# Designing a nanobody against a Kitasatospora DUF7736 protein

The target is a DUF7736 domain-containing protein from Kitasatospora.

Target sequence: MTTRVFPLADILSVTTEKLLSRRRMDGVADLLNWMTGDRLEIWQMLRASDECEAALVQQHPFLAGLKPPQAPDRAELYAWLVEAERVHGEQLEVAALTNWVSQDPAVELLDRIHLAKLAVQECP

Starting nanobody, numbered sequentially along the chain: QVQLVESGGGLVQAEGSLRLSCLVSGDTLSLYPVGWYRQAPGKQREFVARISYSGRIKYADSVRGRFTISKDNSKKTLYLQMGSLQPEDTAVYYCRLGRWEAYWGQGTQVTVSS

Folding the sequences together gives this model.
Amino acid sequence: MTTRVFPLADILSVTTEKLLSRRRMDGVADLLNWMTGDRLEIWQMLRASDECEAALVQQHPFLAGLKPPQAPDRAELYAWLVEAERVHGEQLEVAALTNWVSQDPAVELLDRIHLAKLAVQECP
Amino acid sequence: QVQLVESGGGLVQAEGSLRLSCLVSGDTLSLYPVGWYRQAPGKQREFVARISYSGRIKYADSVRGRFTISKDNSKKTLYLQMGSLQPEDTAVYYCRLGRWEAYWGQGTQVTVSS
């Protein structure tokens, strides 16, 4: 059972609607790549984030109720983040997914486009 | 590039209903998470509803049970069916395409009178 430590802010960028990672997308990518054991393209990170969100909440149940304020300004959001880090720690141990299905990035994109094409009867 | 055009806003009496539409250019509606946000006067933009990449639907607590998000990929349109509208639902409603980095529409005004 191998784990790696990640900033809470990176984890909250997957479990909430906000990009809170101090490394921005680099932090999100690092977390998702590690949890999947994969090297994800940007469009693949969308599927990964859906699966990883559930896994992160399962590993750290307090994440389920840890949501930023409904309509914060930037200062309120930052203060909320700092308080969350004070209460829950600035870093958490994260275990990888056990059921991630790796797909070729080009194949995954083309499959998604094909489904959209069938719905609209047009070639992109 | 990607264009998002909202429509369907207007003035409605409390307890009324409206359906908002967001027309999304190209074939991008099916490729990305999509959602609705709103901004009341003097407040920051807030989450209303989202359809994730995998099709999971989430709602803000304040609208759960009253609003329904849906999309029709063949019409390239995202919808928000709003029921049981109250004055606190008054806001400019924006559609959003994307997860962490996103495209936004220009917004459509919804005004709920008592």
């Amino acid at each position: 059972m191998t784990t790696r430590v990640f900033p809470l802010a990176d984890i909250l960028s997957v479990t909430t609607e906000k990009l809170l990672s101090r490394r921005r997308m680099d932090g999100v990518a690092d977390l998702l790549n590690w949890m999947t054991g994969d090297r994800l393209e940007i469009w693949q990170m969308l599927r990964a984030s859906d699966e990883c969100e559930a896994a992160l909440v399962q590993q750290h149940p307090f994440l389920a109720g840890l949501k930023p304020p409904q309509a914060p300004d930037r200062a309120e959001l930052y203060a909320w983040l700092v308080e969350a880090e004070r209460v829950h720690g600035e870093q958490l141990e994260v275990a990888a997914l056990t059921n991630w299905v790796s797909q070729d990035p080009a194949v995954e994109l083309l499959d998604r486009i094909h489904l959209a094409k069938l719905a609209v009867q047009e070639c992109p | 590039q990607v264009q998002l055009v909202e429509s369907g806003g207007g003035l409605v009496q409390a307890e009324g209903s409206l359906r908002l539409s967001c027309l999304v250019s190209g074939d991008t509606l099916s490729l990305y998470p999509v959602g609705w946000y709103r901004q009341a006067p003097g407040k920051q933009r807030e989450f209303v509803a989202r359809i994730s990449y995998s099709g999971r639907i989430k709602y803000a607590d304040s609208v759960r049970g009253r609003f329904t998000i849906s999309k029709d990929n063949s019409k390239k349109t995202l919808y928000l069916q709003m029921g049981s509208l109250q004055p606190e639902d008054t806001a400019v409603y924006y559609c959003r395409l994307g997860r962490w980095e996103a495209y936004w529409g220009q917004g459509t005004q919804v005004t709920v009178s008592s």

All structures and effects described here come from computational prediction and assessment of the interface, not from measurement.

## CDR1 and the target's R112 helix

Round 1 makes the CDR1 mutation L31F, which is predicted to boost binding. The binder's L31 lies against target R112 and I113, and phenylalanine keeps both contacts while reaching target A116. The larger ring probably covers more of this helix face. Elsewhere, binder Y37 gains a hydrogen bond to target E17, and binder R99 loses one to the backbone of target S13. The F31 design becomes the baseline.

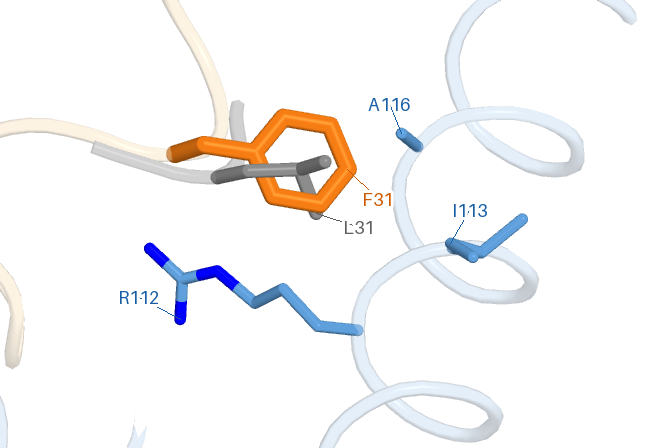
L31F beside target R112, I113 and A116, with the old side chain in gray, the new one in orange and target residues in blue. In every panel, a dashed line is a polar contact in that particular model; only those that persist from model to model count as bonds in the text.

## The CDR3 tip and its neighbors

Round 2 combines S54D in CDR2 with R99Q and W100F in CDR3, and ranks far worse. In the baseline, binder S54 hydrogen-bonds to target D50. Binder R99 bonds to target S49 and the backbone of V14 and T16. Binder W100 bonds to the target's S13 backbone and nestles among L19, M25, V28 and S49. The variant has no reliable predicted pose, so the damage cannot be assigned, although an aspartate beside D50 would invite repulsion.

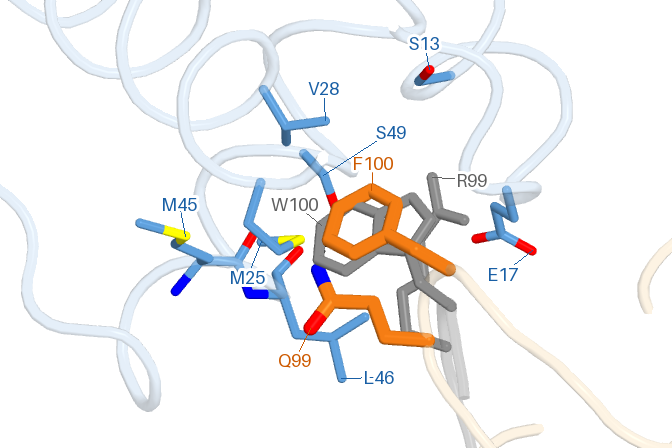
W100F and R99Q with target S13, E17, M25, V28, M45, L46 and S49.

Round 3 tries R99L alone, and it is predicted to diminish binding greatly. Leucine preserves arginine's contact with target L46, but its side chain cannot hydrogen-bond, and the links to target V14, T16 and S49 vanish. Nonpolar contact alone seems insufficient here.

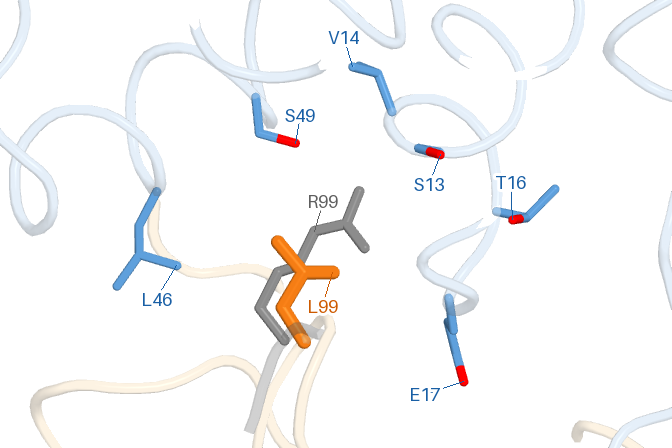
R99L near target V14, T16, L46 and S49.

In round 4, the CDR1 mutation Y32L is computed to be unfavorable. Tyrosine rests on target L46, whereas leucine only grazes it, and neighboring binder F31 loses contact with target A116. The ring may both cover L46 and help position the loop.

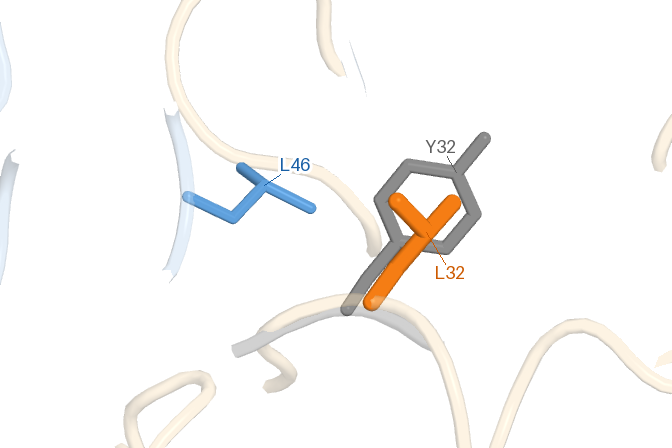
Y32L next to target L46.

W100I, in round 5, is far inferior by the score. Tryptophan offers a broad surface to target L19, M25 and V28, plus a ring NH suited to bonding with backbone oxygen. Isoleucine is smaller and lacks that donor. The complex can no longer be modelled with confidence, suggesting that W100 is an anchor.

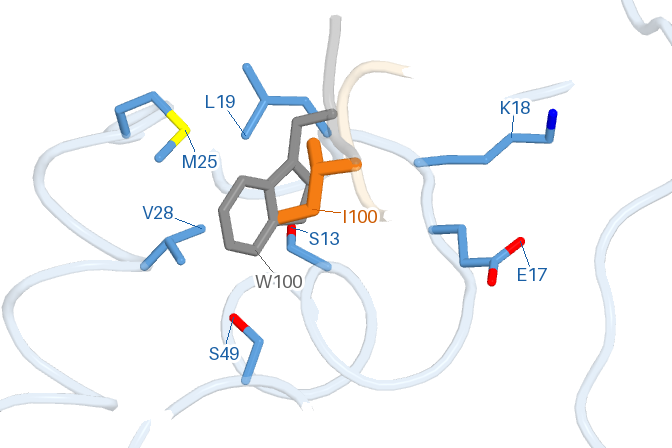
W100I among target S13, L19, M25, V28 and S49.

Round 6 brings together S54D, R96W and R99F, and ranks much worse. The mutations replace the binder serine bonded to target D50, a CDR3 arginine touching target E17, and the arginine bonded to the target's V14 and T16 backbone. No dependable pose emerges, and the effects cannot be separated. The baseline still carries only L31F.

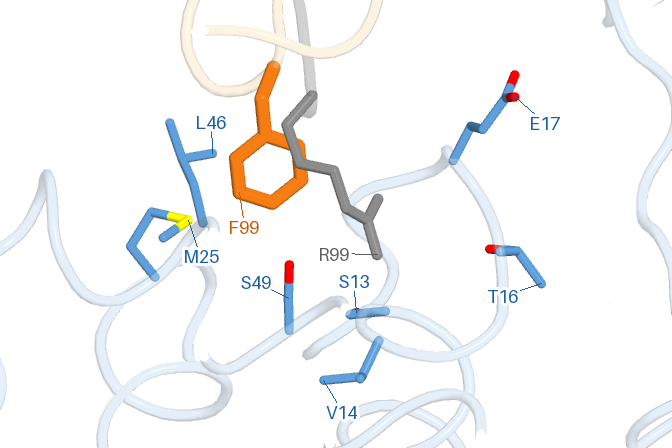
R99F, laid onto the earlier design's pose, near target V14, T16, L46 and S49.

## Around target D50 and L46

Round 7 introduces S52N in CDR2, and the design is superior by the score. Serine hydrogen-bonds to target D50, while asparagine sits against it without that bond. The larger side chain may fit more closely, but the contacts do not clearly explain the gain. N52 joins F31 in the baseline.

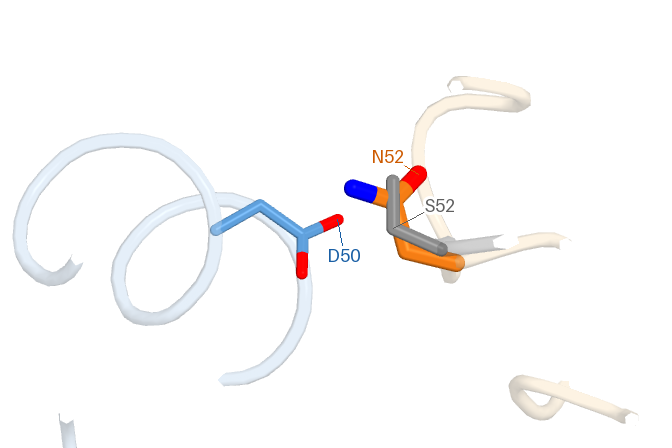
S52N beside target D50.

Round 8 repeats R99L on this baseline, where it is computed to be strongly unfavorable. Leucine again keeps the contact with target L46 and gives up the bonds to the V14 and T16 backbone. Binder N52 gains a hydrogen bond and binder R56 a salt bridge, both to target D50, but these apparently cannot compensate.

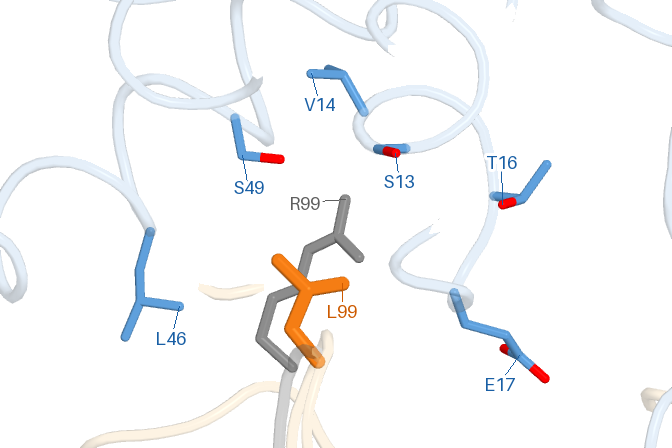
R99L with target V14, T16 and L46.

The round 9 set, Y53R, I57T and R99I, ranks far worse. In CDR2, binder Y53 normally lies against target L46, R47 and R112, and binder I57 against target C123. An arginine at 53 could be repelled by the target's arginines, and I99 has no side-chain donor. With no trustworthy pose, these remain possibilities.

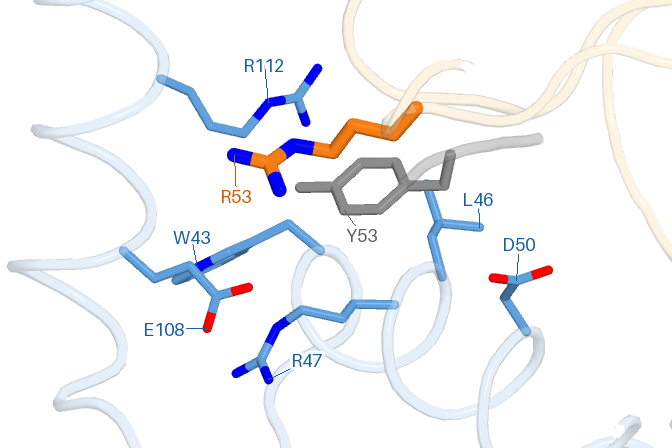
Y53R among target L46, R47, D50 and R112.

## CDR2, the target's tail and the E17 loop

Round 10 tests Y32R, G55Y and Y59L, together predicted to diminish binding sharply. Beforehand, binder Y32 covers target L46, the backbone of binder G55 bonds to target Q121, and binder Y59 touches target C123. Replacing glycine with a bulky residue could strain CDR2, but the pose is too uncertain to single out a cause.

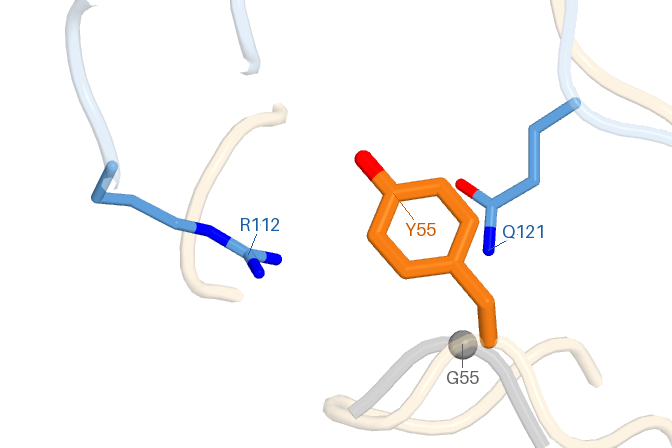
G55Y, laid onto the earlier design's pose, with target R112 and Q121.

In round 11, R99W is far inferior by the score. Tryptophan keeps a hydrogen bond to the target's T16 backbone and leans on T16 and E17, but loses V14 and L46. A rigid, neutral ring seems a poor substitute for a flexible, positive side chain, even when it can donate a bond.

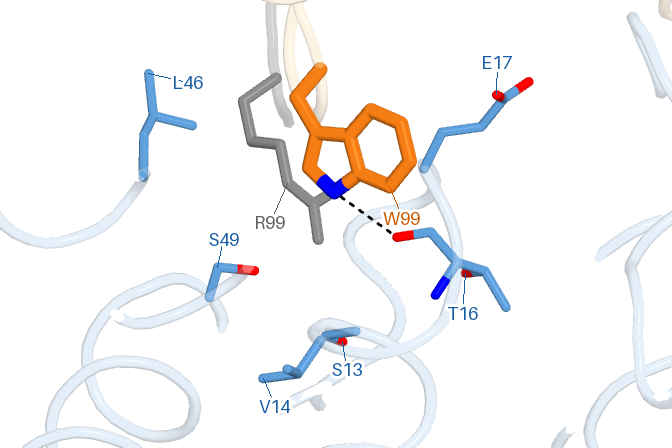
R99W near target V14, T16, E17 and L46.

Y59H, in round 12, ranks about level with the baseline and is not kept. Tyrosine touches target C123, while histidine has no consistent partner. That contact near the target's chain end probably contributes little.

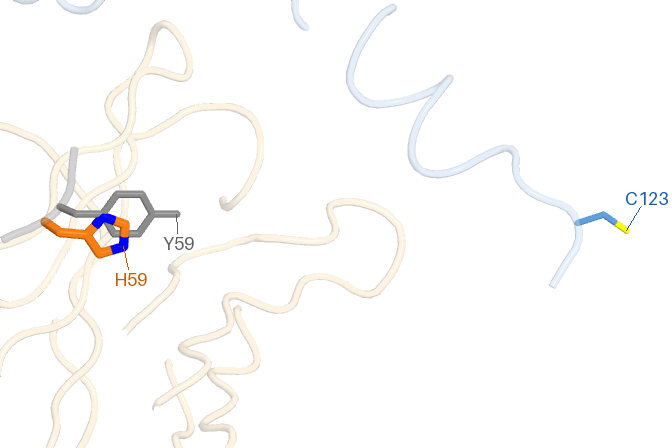
Y59H near target C123.

Round 13 combines R50H, R96K and W100L, and is computed to be highly unfavorable. Binder R50, in CDR2, and R96 both form salt bridges with target E17 in the baseline. Histidine is shorter and mostly neutral, lysine retains the charge, and leucine shrinks the side chain facing target L19, M25 and V28. No convincing pose remains to show which matters most.

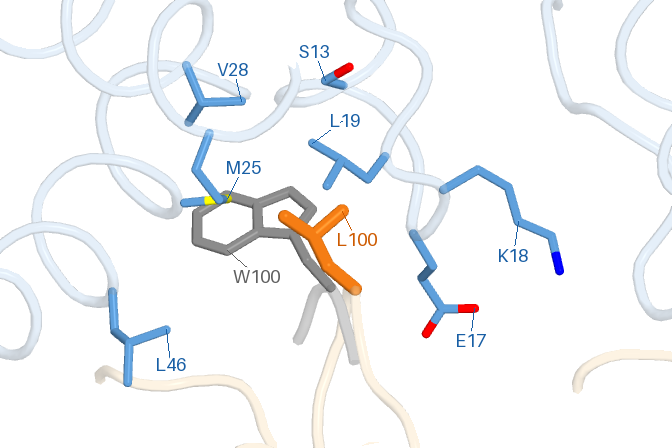
W100L, laid onto the earlier design's pose, with target S13, L19, M25 and V28.

Round 14's I57L leaves predicted binding essentially unchanged and is not adopted. Both isomers touch target C123, so the exact branching of this nonpolar side chain seems unimportant.

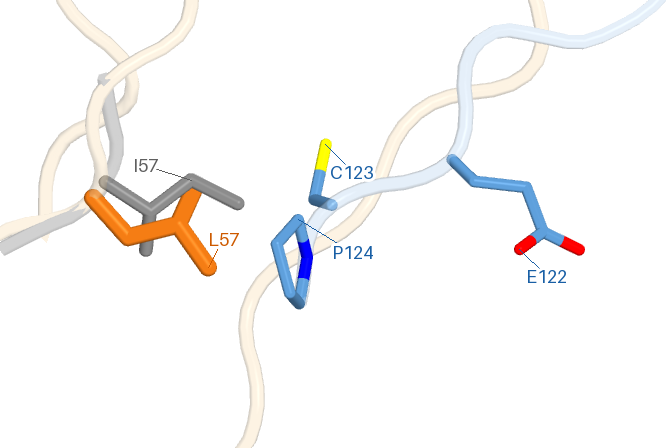
I57L beside target E122, C123 and P124.

## Across the three loops

With I51S, N52H and W100Y, round 15 ranks much worse. In CDR2, S51 loses isoleucine's faint contact with target Q121, while H52 stays against target D50 and adds a hydrogen bond. Y100 keeps the bond to the target's S13 backbone and still touches L19 and M25, but trades V28 and S49 for E17 and K18. Poorer filling of the hydrophobic site is a plausible cause, though it is not isolated here.

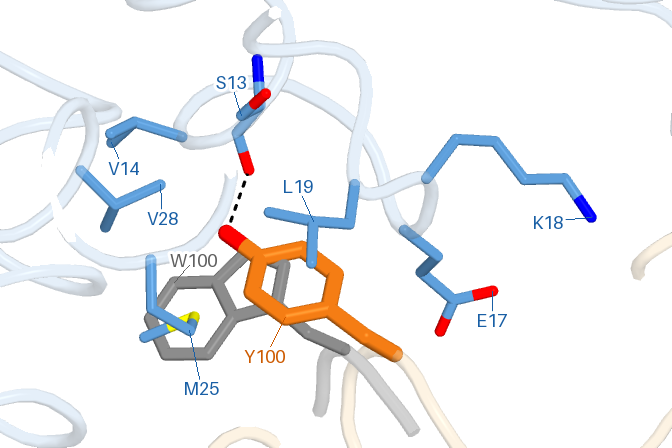
W100Y among target S13, E17, K18, L19, M25 and V28.

Round 16 applies S30T, S54N and I57D, a set predicted to diminish binding greatly. In CDR1, T30 retains the backbone bond to target R112 but loses contact with A116. N54 keeps the backbone bond to target D50 but loses serine's side-chain bond, and charged D57 no longer holds against target C123. These losses may add up.

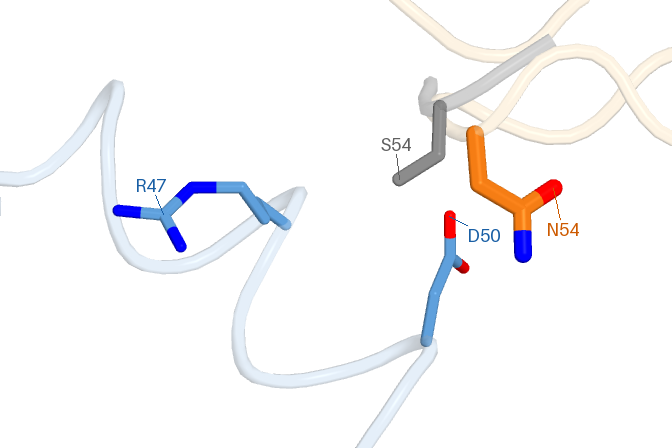
S54N with target R47 and D50.

In round 17, I51Y, I57V and W100K prove far inferior by the score. The original isoleucines brush target Q121 and contact target C123, respectively. Lysine at 100 would bring a charge to the largely nonpolar site around target L19, M25 and V28. That is a likely liability, but no reliable pose supports a firmer reading.

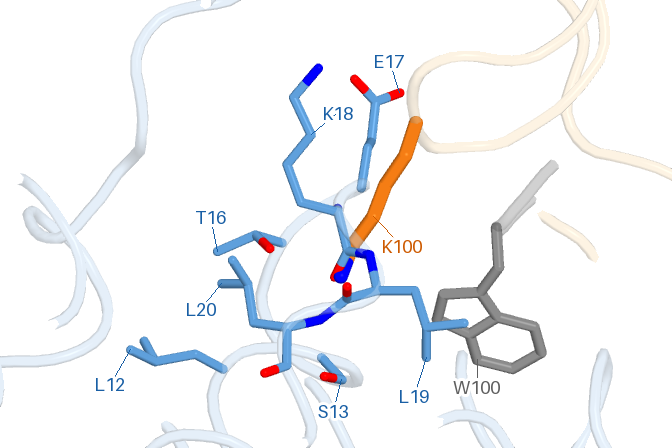
W100K, laid onto the earlier design's pose, near target S13, E17, K18 and L19.

Round 18 makes S30A, R56N and R99K, which together are computed to be favorable. A30 preserves serine's contacts with target R112 and A116, and neither residue at CDR2 position 56 steadily engages the target. Compared with arginine, K99 keeps the bond to the target's V14 backbone and the L46 contact, drops T16, and adds a hydrogen bond to S49 and a salt bridge to E53. Binder P33 also meets target L46, and framework N73 meets target L115 and A116. Lysine's new partners could explain the gain, but no variant isolates it. All three mutations enter the baseline.

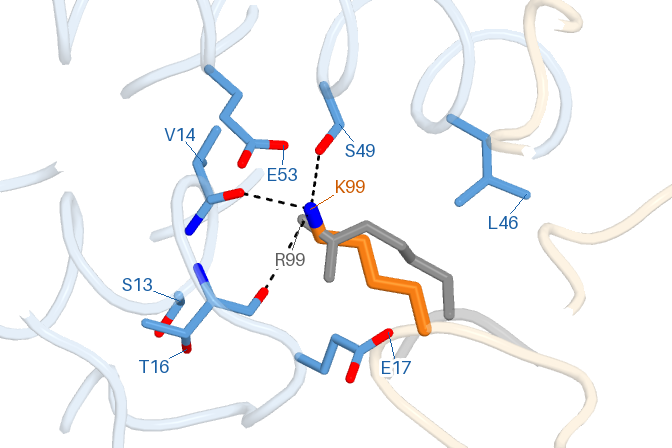
R99K with target V14, T16, L46, S49 and E53.

## The whole interface

The best design carries S30A, L31F, S52N, R56N and R99K. It ranks far better than the start, with a confidently predicted interface.

Final sequence: QVQLVESGGGLVQAEGSLRLSCLVSGDTLAFYPVGWYRQAPGKQREFVARINYSGNIKYADSVRGRFTISKDNSKKTLYLQMGSLQPEDTAVYYCRLGKWEAYWGQGTQVTVSS

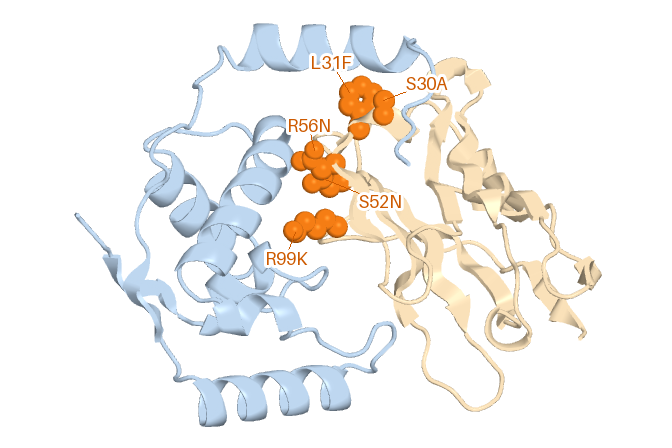
The final complex, with the target in pale blue, the binder in pale orange and side chains that differ from the start as orange spheres.

The predictions favor tryptophan at binder position 100, bonded to the target's S13 backbone and filling the site lined by L19, M25 and V28. At 99 they favor a long, flexible, positive side chain that donates hydrogen bonds while lying against target L46.

Around this core, they favor aromatics at binder 31, against the target's R112 helix, and at 32, against L46, with asparagine at 52 beside target D50. Binder Y53, S54 and the E17-facing R50 and R96 appear worth keeping, though they were changed only in combinations. Binder positions 57 and 59 tolerate conservative swaps.

The main things to avoid are nonpolar or aromatic residues at 99, replacing W100, and trading the ring at 32 for leucine.